The binder covers a mostly helical surface of a GAT domain-containing protein from Araneoidea, where a small hydrophobic patch lies beside a row of acidic side chains.

Target sequence: MDADKIKNKRKALKNSATKFVNNLDVSLDSETNVNHLEILYNQLIEKINSLKIADNELLNVIEAKDIEKEVDQAESYMENLISYKCKISQRIASLTPPVVPPVAYNSTNVPTSITQAAIQEPKPAIKLPKLTVNKFYGDHKN

Starting design, a 66-residue minibinder: SNEIRHRLLDAYRAKRRMVKRDPELRELRGKAFSAAEYDDLARRFAGNPVAARRFRMLAFLLRAAA

Here is the predicted structure of the unmutated complex.
């Protein structure tokens, strides 16, 4: 794939992600449906993963003199997207009633033990098995 | 060539992390430099051996990738 096609694909992915997070900025604090928030979280993860692949494709084809500027811009944009993962997680946590764990004995009541917030786990959606792997990776680096 | 490009990418990512963490280097944040400029940075920051070594590696990799 030539560099112009990769640049266009990457631009489309960035526009999609930007629209997505702009909508989150408008609606996240008023959203009360935890299932919808979990869907948004997974959609954001998919956009992040697609953009990582496109970023790596671009970095494999641009001229070496342009790589540093592109790395800096791409990583700054990605850090911003990742911050929205945290915002969604925090919103989900705020809508999830705290679990009041039983007093820990040495039984299953303990596991996490302990009565405390130790079982105010982040929501299951954050730990969905879809992360099977550390995802990679656009192996476009070679 | 792909190996050099891969090493250059890793070196830029490491430089970005170093510059974000080290207050001495904060003026370098977000800036891109040529190989010659990295040689100058290595001399300017000779009192910071970790940074100087990284700048020399970047200068070398940039020239090797040219």
């Amino acid at each position: 794939m030539d560099a112009d096609k990769i640049k266009n694909k990457r631009k489309a992915l960035k526009n999609s992600a930007t629209k997505f997070v702009n909508n989150l900025d408008v609606s996240l604090d008023s959203e009360t449906n935890v299932n919808h928030l979990e869907i948004l979280y997974n959609q954001l993860i998919e956009k992040i993963n697609s953009l990582k692949i496109a970023d790596n494709e671009l970095l494999n084809v641009i001229e070496a003199k342009d790589i540093e500027k592109e790395v800096d811009q791409a990583e700054s944009y990605m850090e911003n997207l990742i911050s929205y993962k945290c915002k969604i997680s925090q919103r989900i946590a705020s809508l999830t009633p705290p679990v009041v764990p039983p007093v820990a004995y040495n039984s299953t009541n303990v596991p996490t033990s302990i009565t405390q917030a130790a079982i105010q786990e982040p929501k299951p959606a954050i730990k969905l098995p879809k992360l099977t792997v550390n995802k990679f990776y656009g192996d476009h680096k070679n | 060539s792909n190996e050099i490009r891969h090493r250059l990418l890793d070196a830029y990512r490491a430089k970005r992390r170093m510059v974000k963490r080290d207050p001495e280097l904060r003026e370098l944040r977000g800036k891109a430099f040529s190989a010659a400029e990295y040689d100058d940075l290595a001399r300017r920051f000779a009192g910071n051996p970790v940074a100087a070594r990284r700048f020399r590696m970047l200068a070398f990799l940039l020239r090797a990738a040219a």

At the start, the binder's first helix sets R5, L9 and Y12 against the patch around target L59 and I67, while its R13, K15, R16 and K20 meet target E68, D72, E75 and E79. Binder A32, F33 and Y38 gather around target E68. All structures here are computed, and every effect on binding is a prediction, not a measurement. Each mutant is made from, and compared with, the best design so far.

## Mutant 1: R5T+R13K+Y38R

R5T+R13K+Y38R is predicted to bind far worse than the starting design. Originally, binder R5 hydrogen-bonds to the backbone of target L59 and I62, R13 forms a salt bridge with target E75, and Y38 hydrogen-bonds to target E68. The mutant cannot be placed reliably, and the loss cannot be assigned to one replacement.

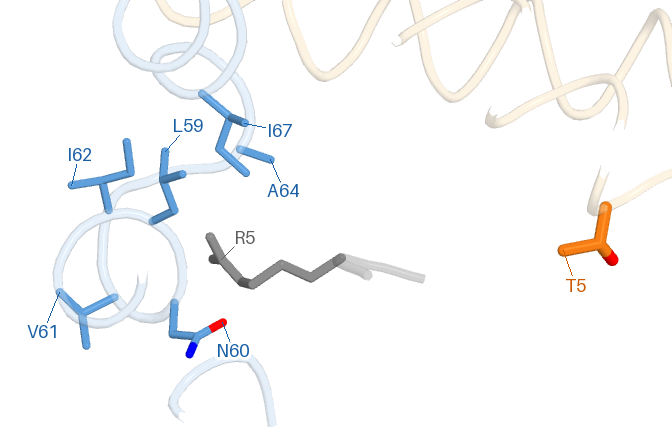
R5T overlaid on the earlier pose near target L59, I62 and I67, with the old side chain gray, the new one orange and target residues blue. In every panel, a dashed line is a polar contact in that particular model; the text counts only contacts that most of the models share.

## Mutant 2: G30Y+Y38K

G30Y+Y38K is predicted to impair binding severely. Binder G30, a loop residue that grazes target D72, gains a bulky ring, while position 38 in the second helix loses the ring that rests on target E68. Either could be responsible, as no dependable model of the complex emerges.

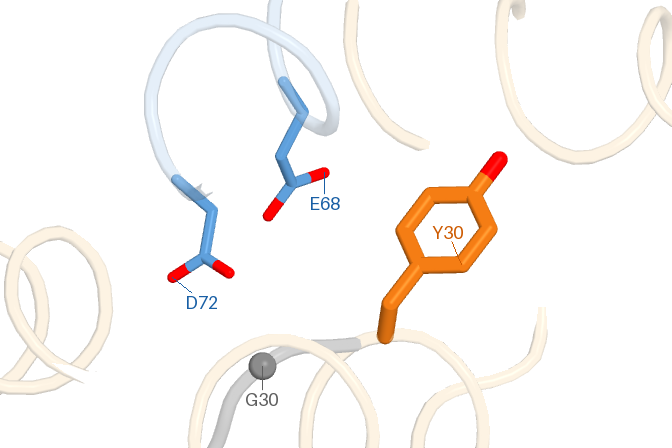
G30Y overlaid on the earlier pose, beside target E68 and D72.

## Mutant 3: R5L

On its own, R5L is predicted to impair binding. Leucine only brushes target I67, whereas arginine packs against target N60 and I67 and bonds to the backbone of L59 and I62. This site seems to need reach and hydrogen-bond donors as well as hydrophobic surface.

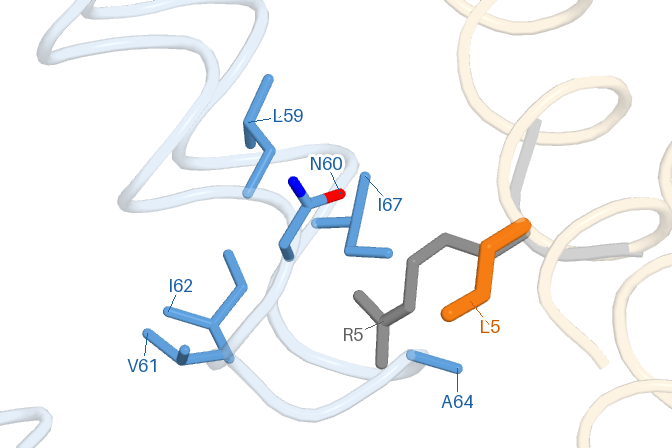
R5L near target L59, N60, I62 and I67.

## Mutant 4: L9V

With L9V, the design is predicted to bind far better. This first-helix position keeps its contact with target L59 and exchanges target I67 for V71. Valine may sit more comfortably on the patch, though the exchange hardly explains so large a gain. L9V is carried forward.

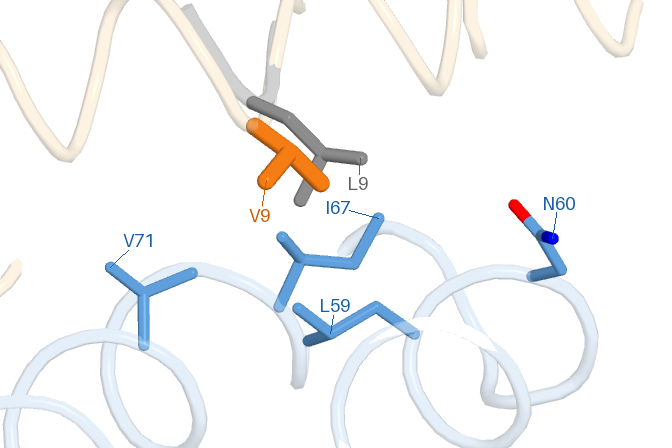
L9V among target L59, I67 and V71.

## Mutant 5: A32R

The A32R mutant is predicted to bind worse. The new arginine in the binder's loop still touches target E68 and also reaches K69, but binder Y38 stops packing against E68. That loss, or placing a positive charge beside a lysine, may outweigh the added contact.

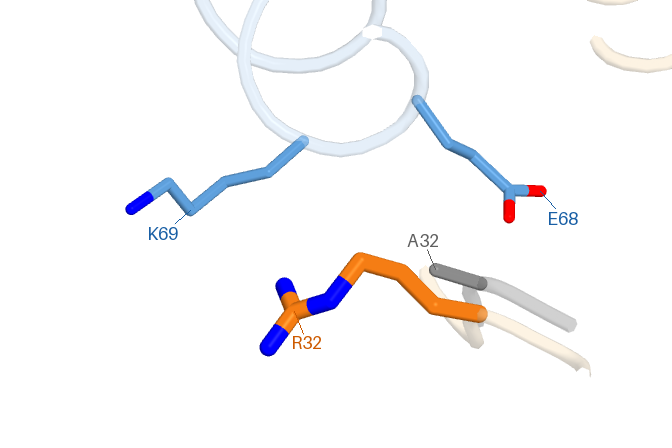
A32R beside target E68 and K69.

## Mutant 6: R16A+K20R

R16A+K20R is predicted to improve binding. Alanine at 16 still lies against target E75 but gives up salt bridges to D72 and E79 and a hydrogen bond to S76. Binder position 20 leaves target E79 to pair with D72 and rest on S76. Meanwhile binder R17 gains a salt bridge to target E75, and binder R13 reaches target V71. The neighbouring arginines appear to compensate, and both replacements are kept.

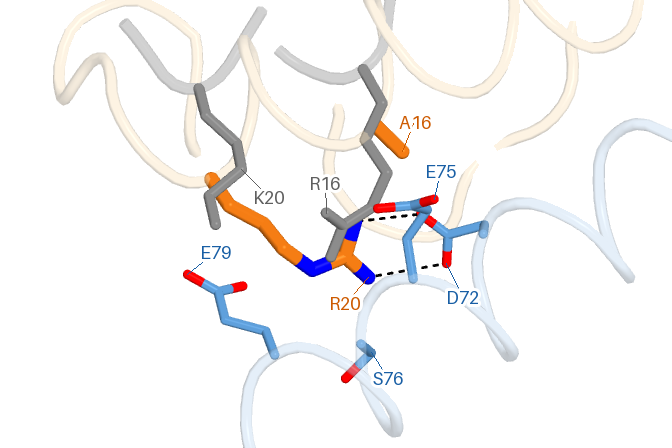
R16A+K20R facing target D72, E75, S76 and E79.

## Mutant 7: R5Y+R17Y

R5Y+R17Y is predicted to bind much worse. Binder Y5 keeps the backbone bond to target L59 but not to I62, and Y17 finds no lasting partner. The binder shifts, and neither its position 17 nor R13 now pairs with target E75, suggesting that attachment weakens at both ends of the helix.

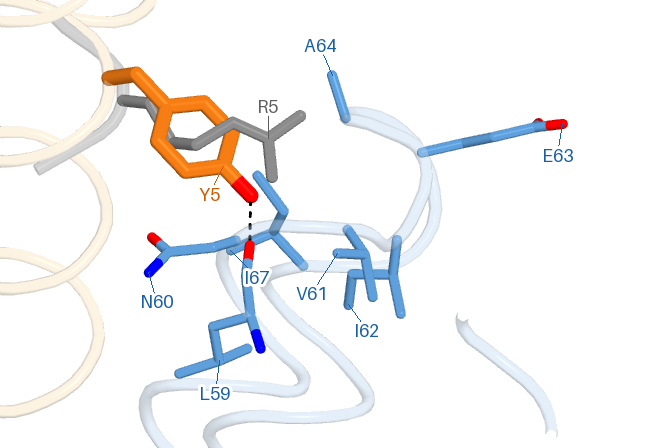
R5Y near target L59, N60, I62 and I67.

## Mutant 8: N2Q+A64Q

N2Q+A64Q is predicted to leave binding about the same, and is not kept. Neither binder position has a steady partner beforehand. Afterwards Q2 merely skims target N60, and Q64, in the binder's third helix, remains unengaged.

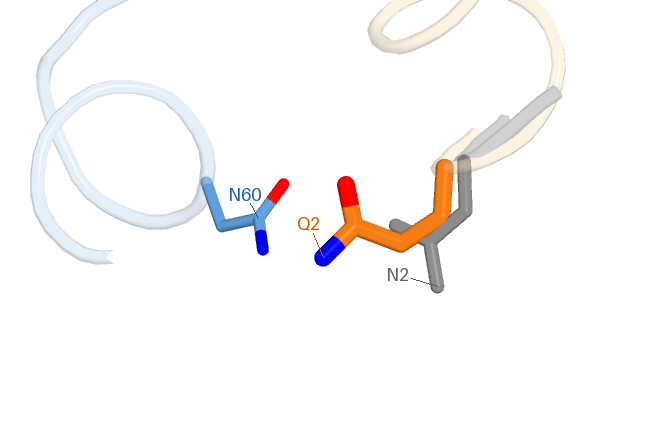
N2Q beside target N60.

## Mutant 9: A11L+K15Y+A16R

Together, A11L+K15Y+A16R are predicted to impair binding greatly. K15Y removes the charge that pairs with target E68, A11L enlarges a residue with no steady contact, and A16R restores the starting arginine. The lost salt bridge is a plausible cause, but the mutant's placement is too uncertain to tell.

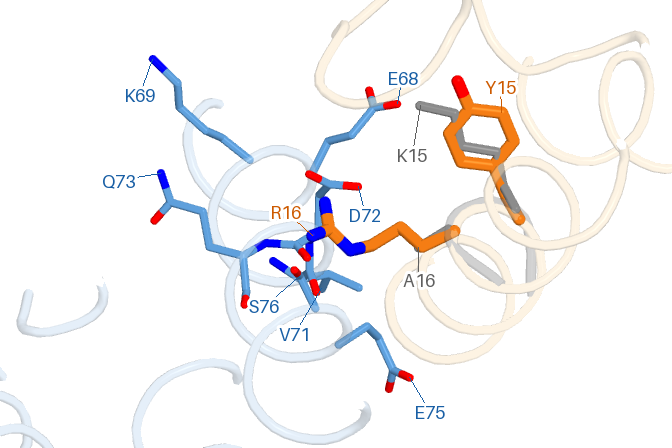
K15Y+A16R overlaid on the earlier pose, near target E68, D72 and E75.

## Mutant 10: R13Q+R20A

The design carrying R13Q+R20A is predicted to bind far worse. Glutamine at 13 still touches target V71 but loses the salt bridge to E75 and a hydrogen bond to N56, while alanine at 20 cannot pair with target D72. Binder V9 gains contact with target I67, and Y38 loses its packing against target E68. The acidic row probably needs the positive charge removed here.

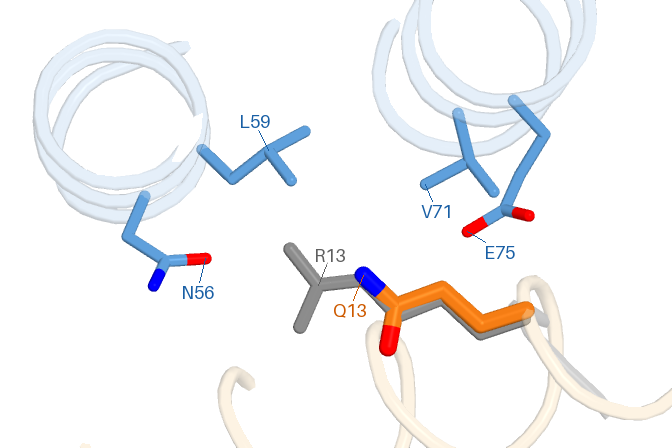
R13Q near target N56, V71 and E75.

## Mutant 11: R13A+R17A+R20V

R13A+R17A+R20V is predicted to impair binding sharply. Small nonpolar side chains replace the arginines that pair with target E75 and D72, and no convincing bound arrangement remains. This again suggests that complementary charge holds the first helix in place.

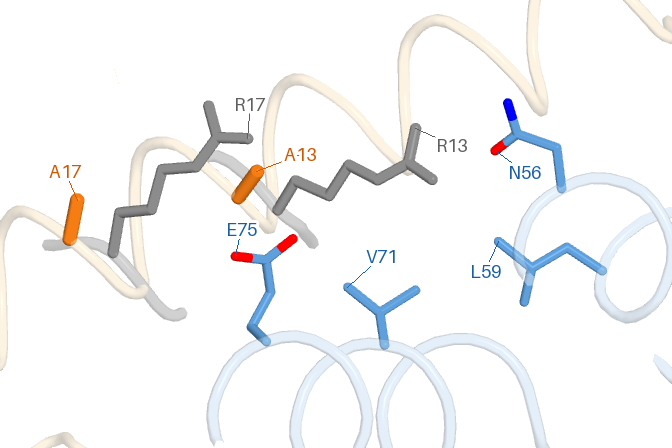
R13A+R17A near target N56, V71 and E75.

## Mutant 12: R20N+Y38D

With R20N+Y38D, the binder is predicted to bind much worse. Asparagine at 20 loses the salt bridge to target D72 and only grazes S76 and E79. Aspartate at 38 loses hold of target E68, which its negative charge would tend to repel. A new contact between binder V9 and target I67 apparently cannot compensate.

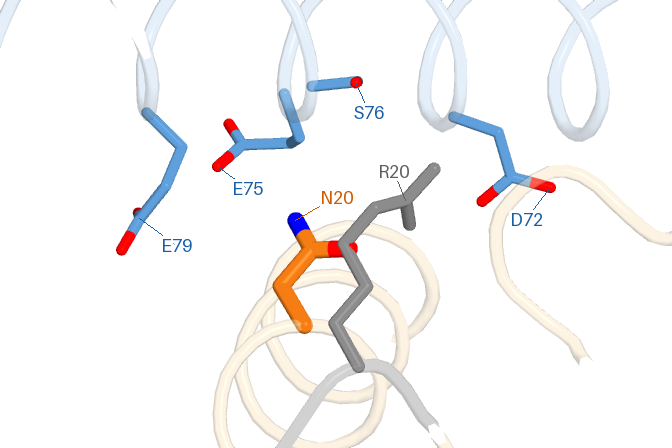
R20N facing target D72, S76 and E79.

## Mutant 13: R5E+V9L+Y38K

R5E+V9L+Y38K is predicted to bind far worse. Glutamate at 5 cannot donate arginine's hydrogen bonds to the target backbone, V9L undoes an earlier gain, and Y38K removes the ring beside target E68. All could contribute, but there is no reliable structure to consult.

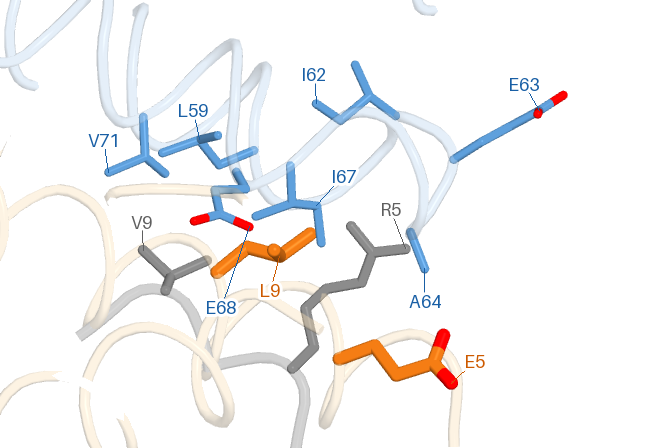
R5E+V9L overlaid on the earlier pose, near target L59, I62, I67 and V71.

## Mutant 14: H6Y+V9R+A16R

H6Y+V9R+A16R is predicted to improve binding. Binder Y6 keeps histidine's hydrogen bond to target N60 and adds packing against N56. Where valine by now touches only target L59, binder R9 lies across L59 and V71 and hydrogen-bonds to N56. Binder R16 recovers its salt bridges to target D72 and E79 and its bond to S76.

Elsewhere, binder L8 meets target I67, while R5 loses contact with target N60, and R13 with target N56 and V71. No single replacement can take the credit, and all three enter the best design so far.

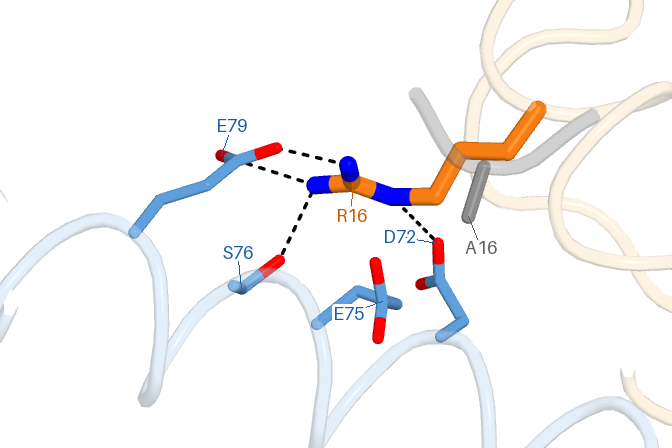
A16R facing target D72, E75, S76 and E79.

## Mutant 15: R9Y

The single replacement R9Y is predicted to impair binding strongly. Tyrosine still covers target L59 and V71 but lacks the hydrogen bond to N56. Packing of binder L8 against target I67 and of R16 against target D72 also disappears. A rigid ring may fit poorly where flexible arginine supplies both nonpolar contact and a charged tip.

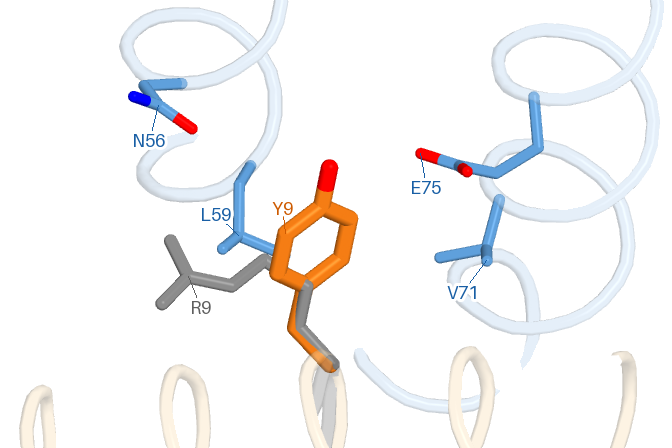
R9Y near target N56, L59 and V71, with the old binder overlaid on the new pose.

## Mutant 16: R5G+Y6E+L8A

R5G+Y6E+L8A is predicted to bind far worse. The replacements strip away side chains that hold the target backbone at L59 and I62 and touch N56, N60 and I67, and glycine may also loosen the helix. The mutant has no well-defined position on the target, and these effects cannot be separated.

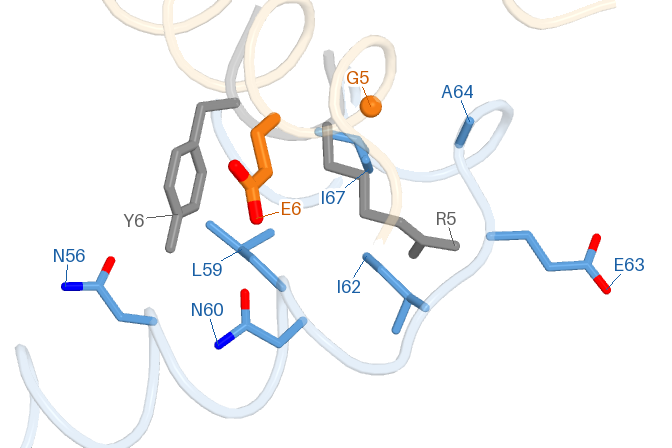
R5G+Y6E near target N56, L59, N60 and I62.

## Mutant 17: K15S+R16P+A65L

K15S+R16P+A65L is predicted to impair binding heavily. The binder loses charges that pair with target E68, D72 and E79, and proline probably distorts its first helix. Binder A65 only brushes target A64 and seems a less likely cause, though the new contacts cannot be modelled with confidence.

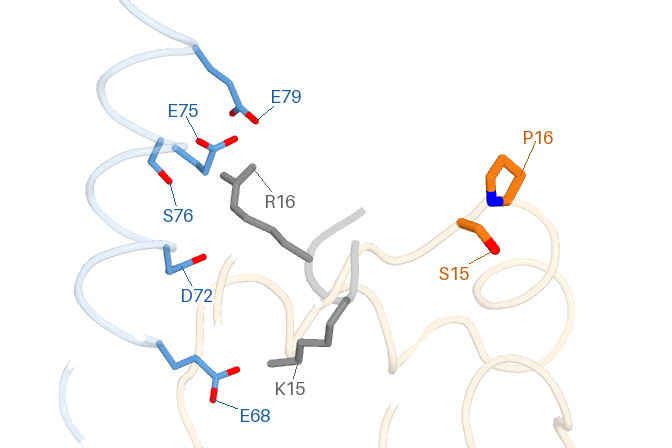
K15S+R16P overlaid on the earlier pose, facing target E68, D72 and E79.

## Mutant 18: Y12K+Y38F

The Y12K+Y38F mutant is predicted to bind much worse. Y12K removes a ring that spans target I67, E68 and V71, and Y38F removes the hydroxyl that bonds to target E68. No trustworthy pose results, and either loss could matter.

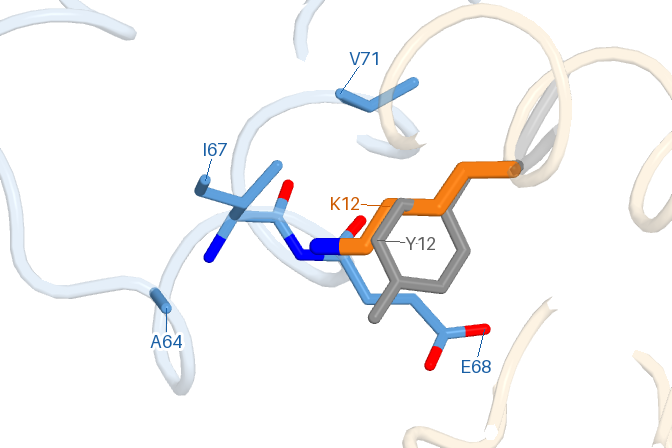
Y12K overlaid on the earlier pose, near target I67, E68 and V71.

## What the target wants

The best design overall is mutant 14, which differs from the start by H6Y+L9R+K20R. It is predicted to bind far better than the starting design, with a confidently modelled interface.

Final sequence: SNEIRYRLRDAYRAKRRMVRRDPELRELRGKAFSAAEYDDLARRFAGNPVAARRFRMLAFLLRAAA

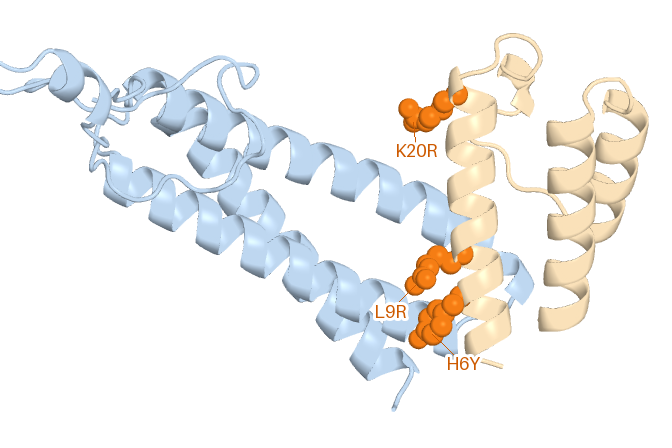
The final complex, with the target pale blue, the binder pale orange and side chains that differ from the start as orange spheres.

The predictions favour a helix that covers the target's hydrophobic patch and hydrogen-bonds around its rim. Arginine suits binder position 5, where it reaches the backbone of target L59 and I62, and position 9, where it spans target L59, V71 and N56. Valine also outperforms leucine at 9. Binder Y6, L8 and Y12 complete this surface, although none is tested alone.

Along the acidic row, the models favour positive side chains: binder R13 for target E75, K15 for target E68, and R16 for target D72 and E79. Alanine is tolerated at 16 alongside R17 and R20, though those two arginines are not among the final design's main contacts. Target E68 also appears best served by a small residue at binder position 32, the backbone of F33 and a tyrosine at 38.

The predictions argue against leucine at 5, tyrosine at 9 and arginine at 32. On the less direct evidence of combined replacements, they also disfavour stripping positive charge from the first helix, putting proline or glycine into it, and replacing the tyrosines at 12 and 38.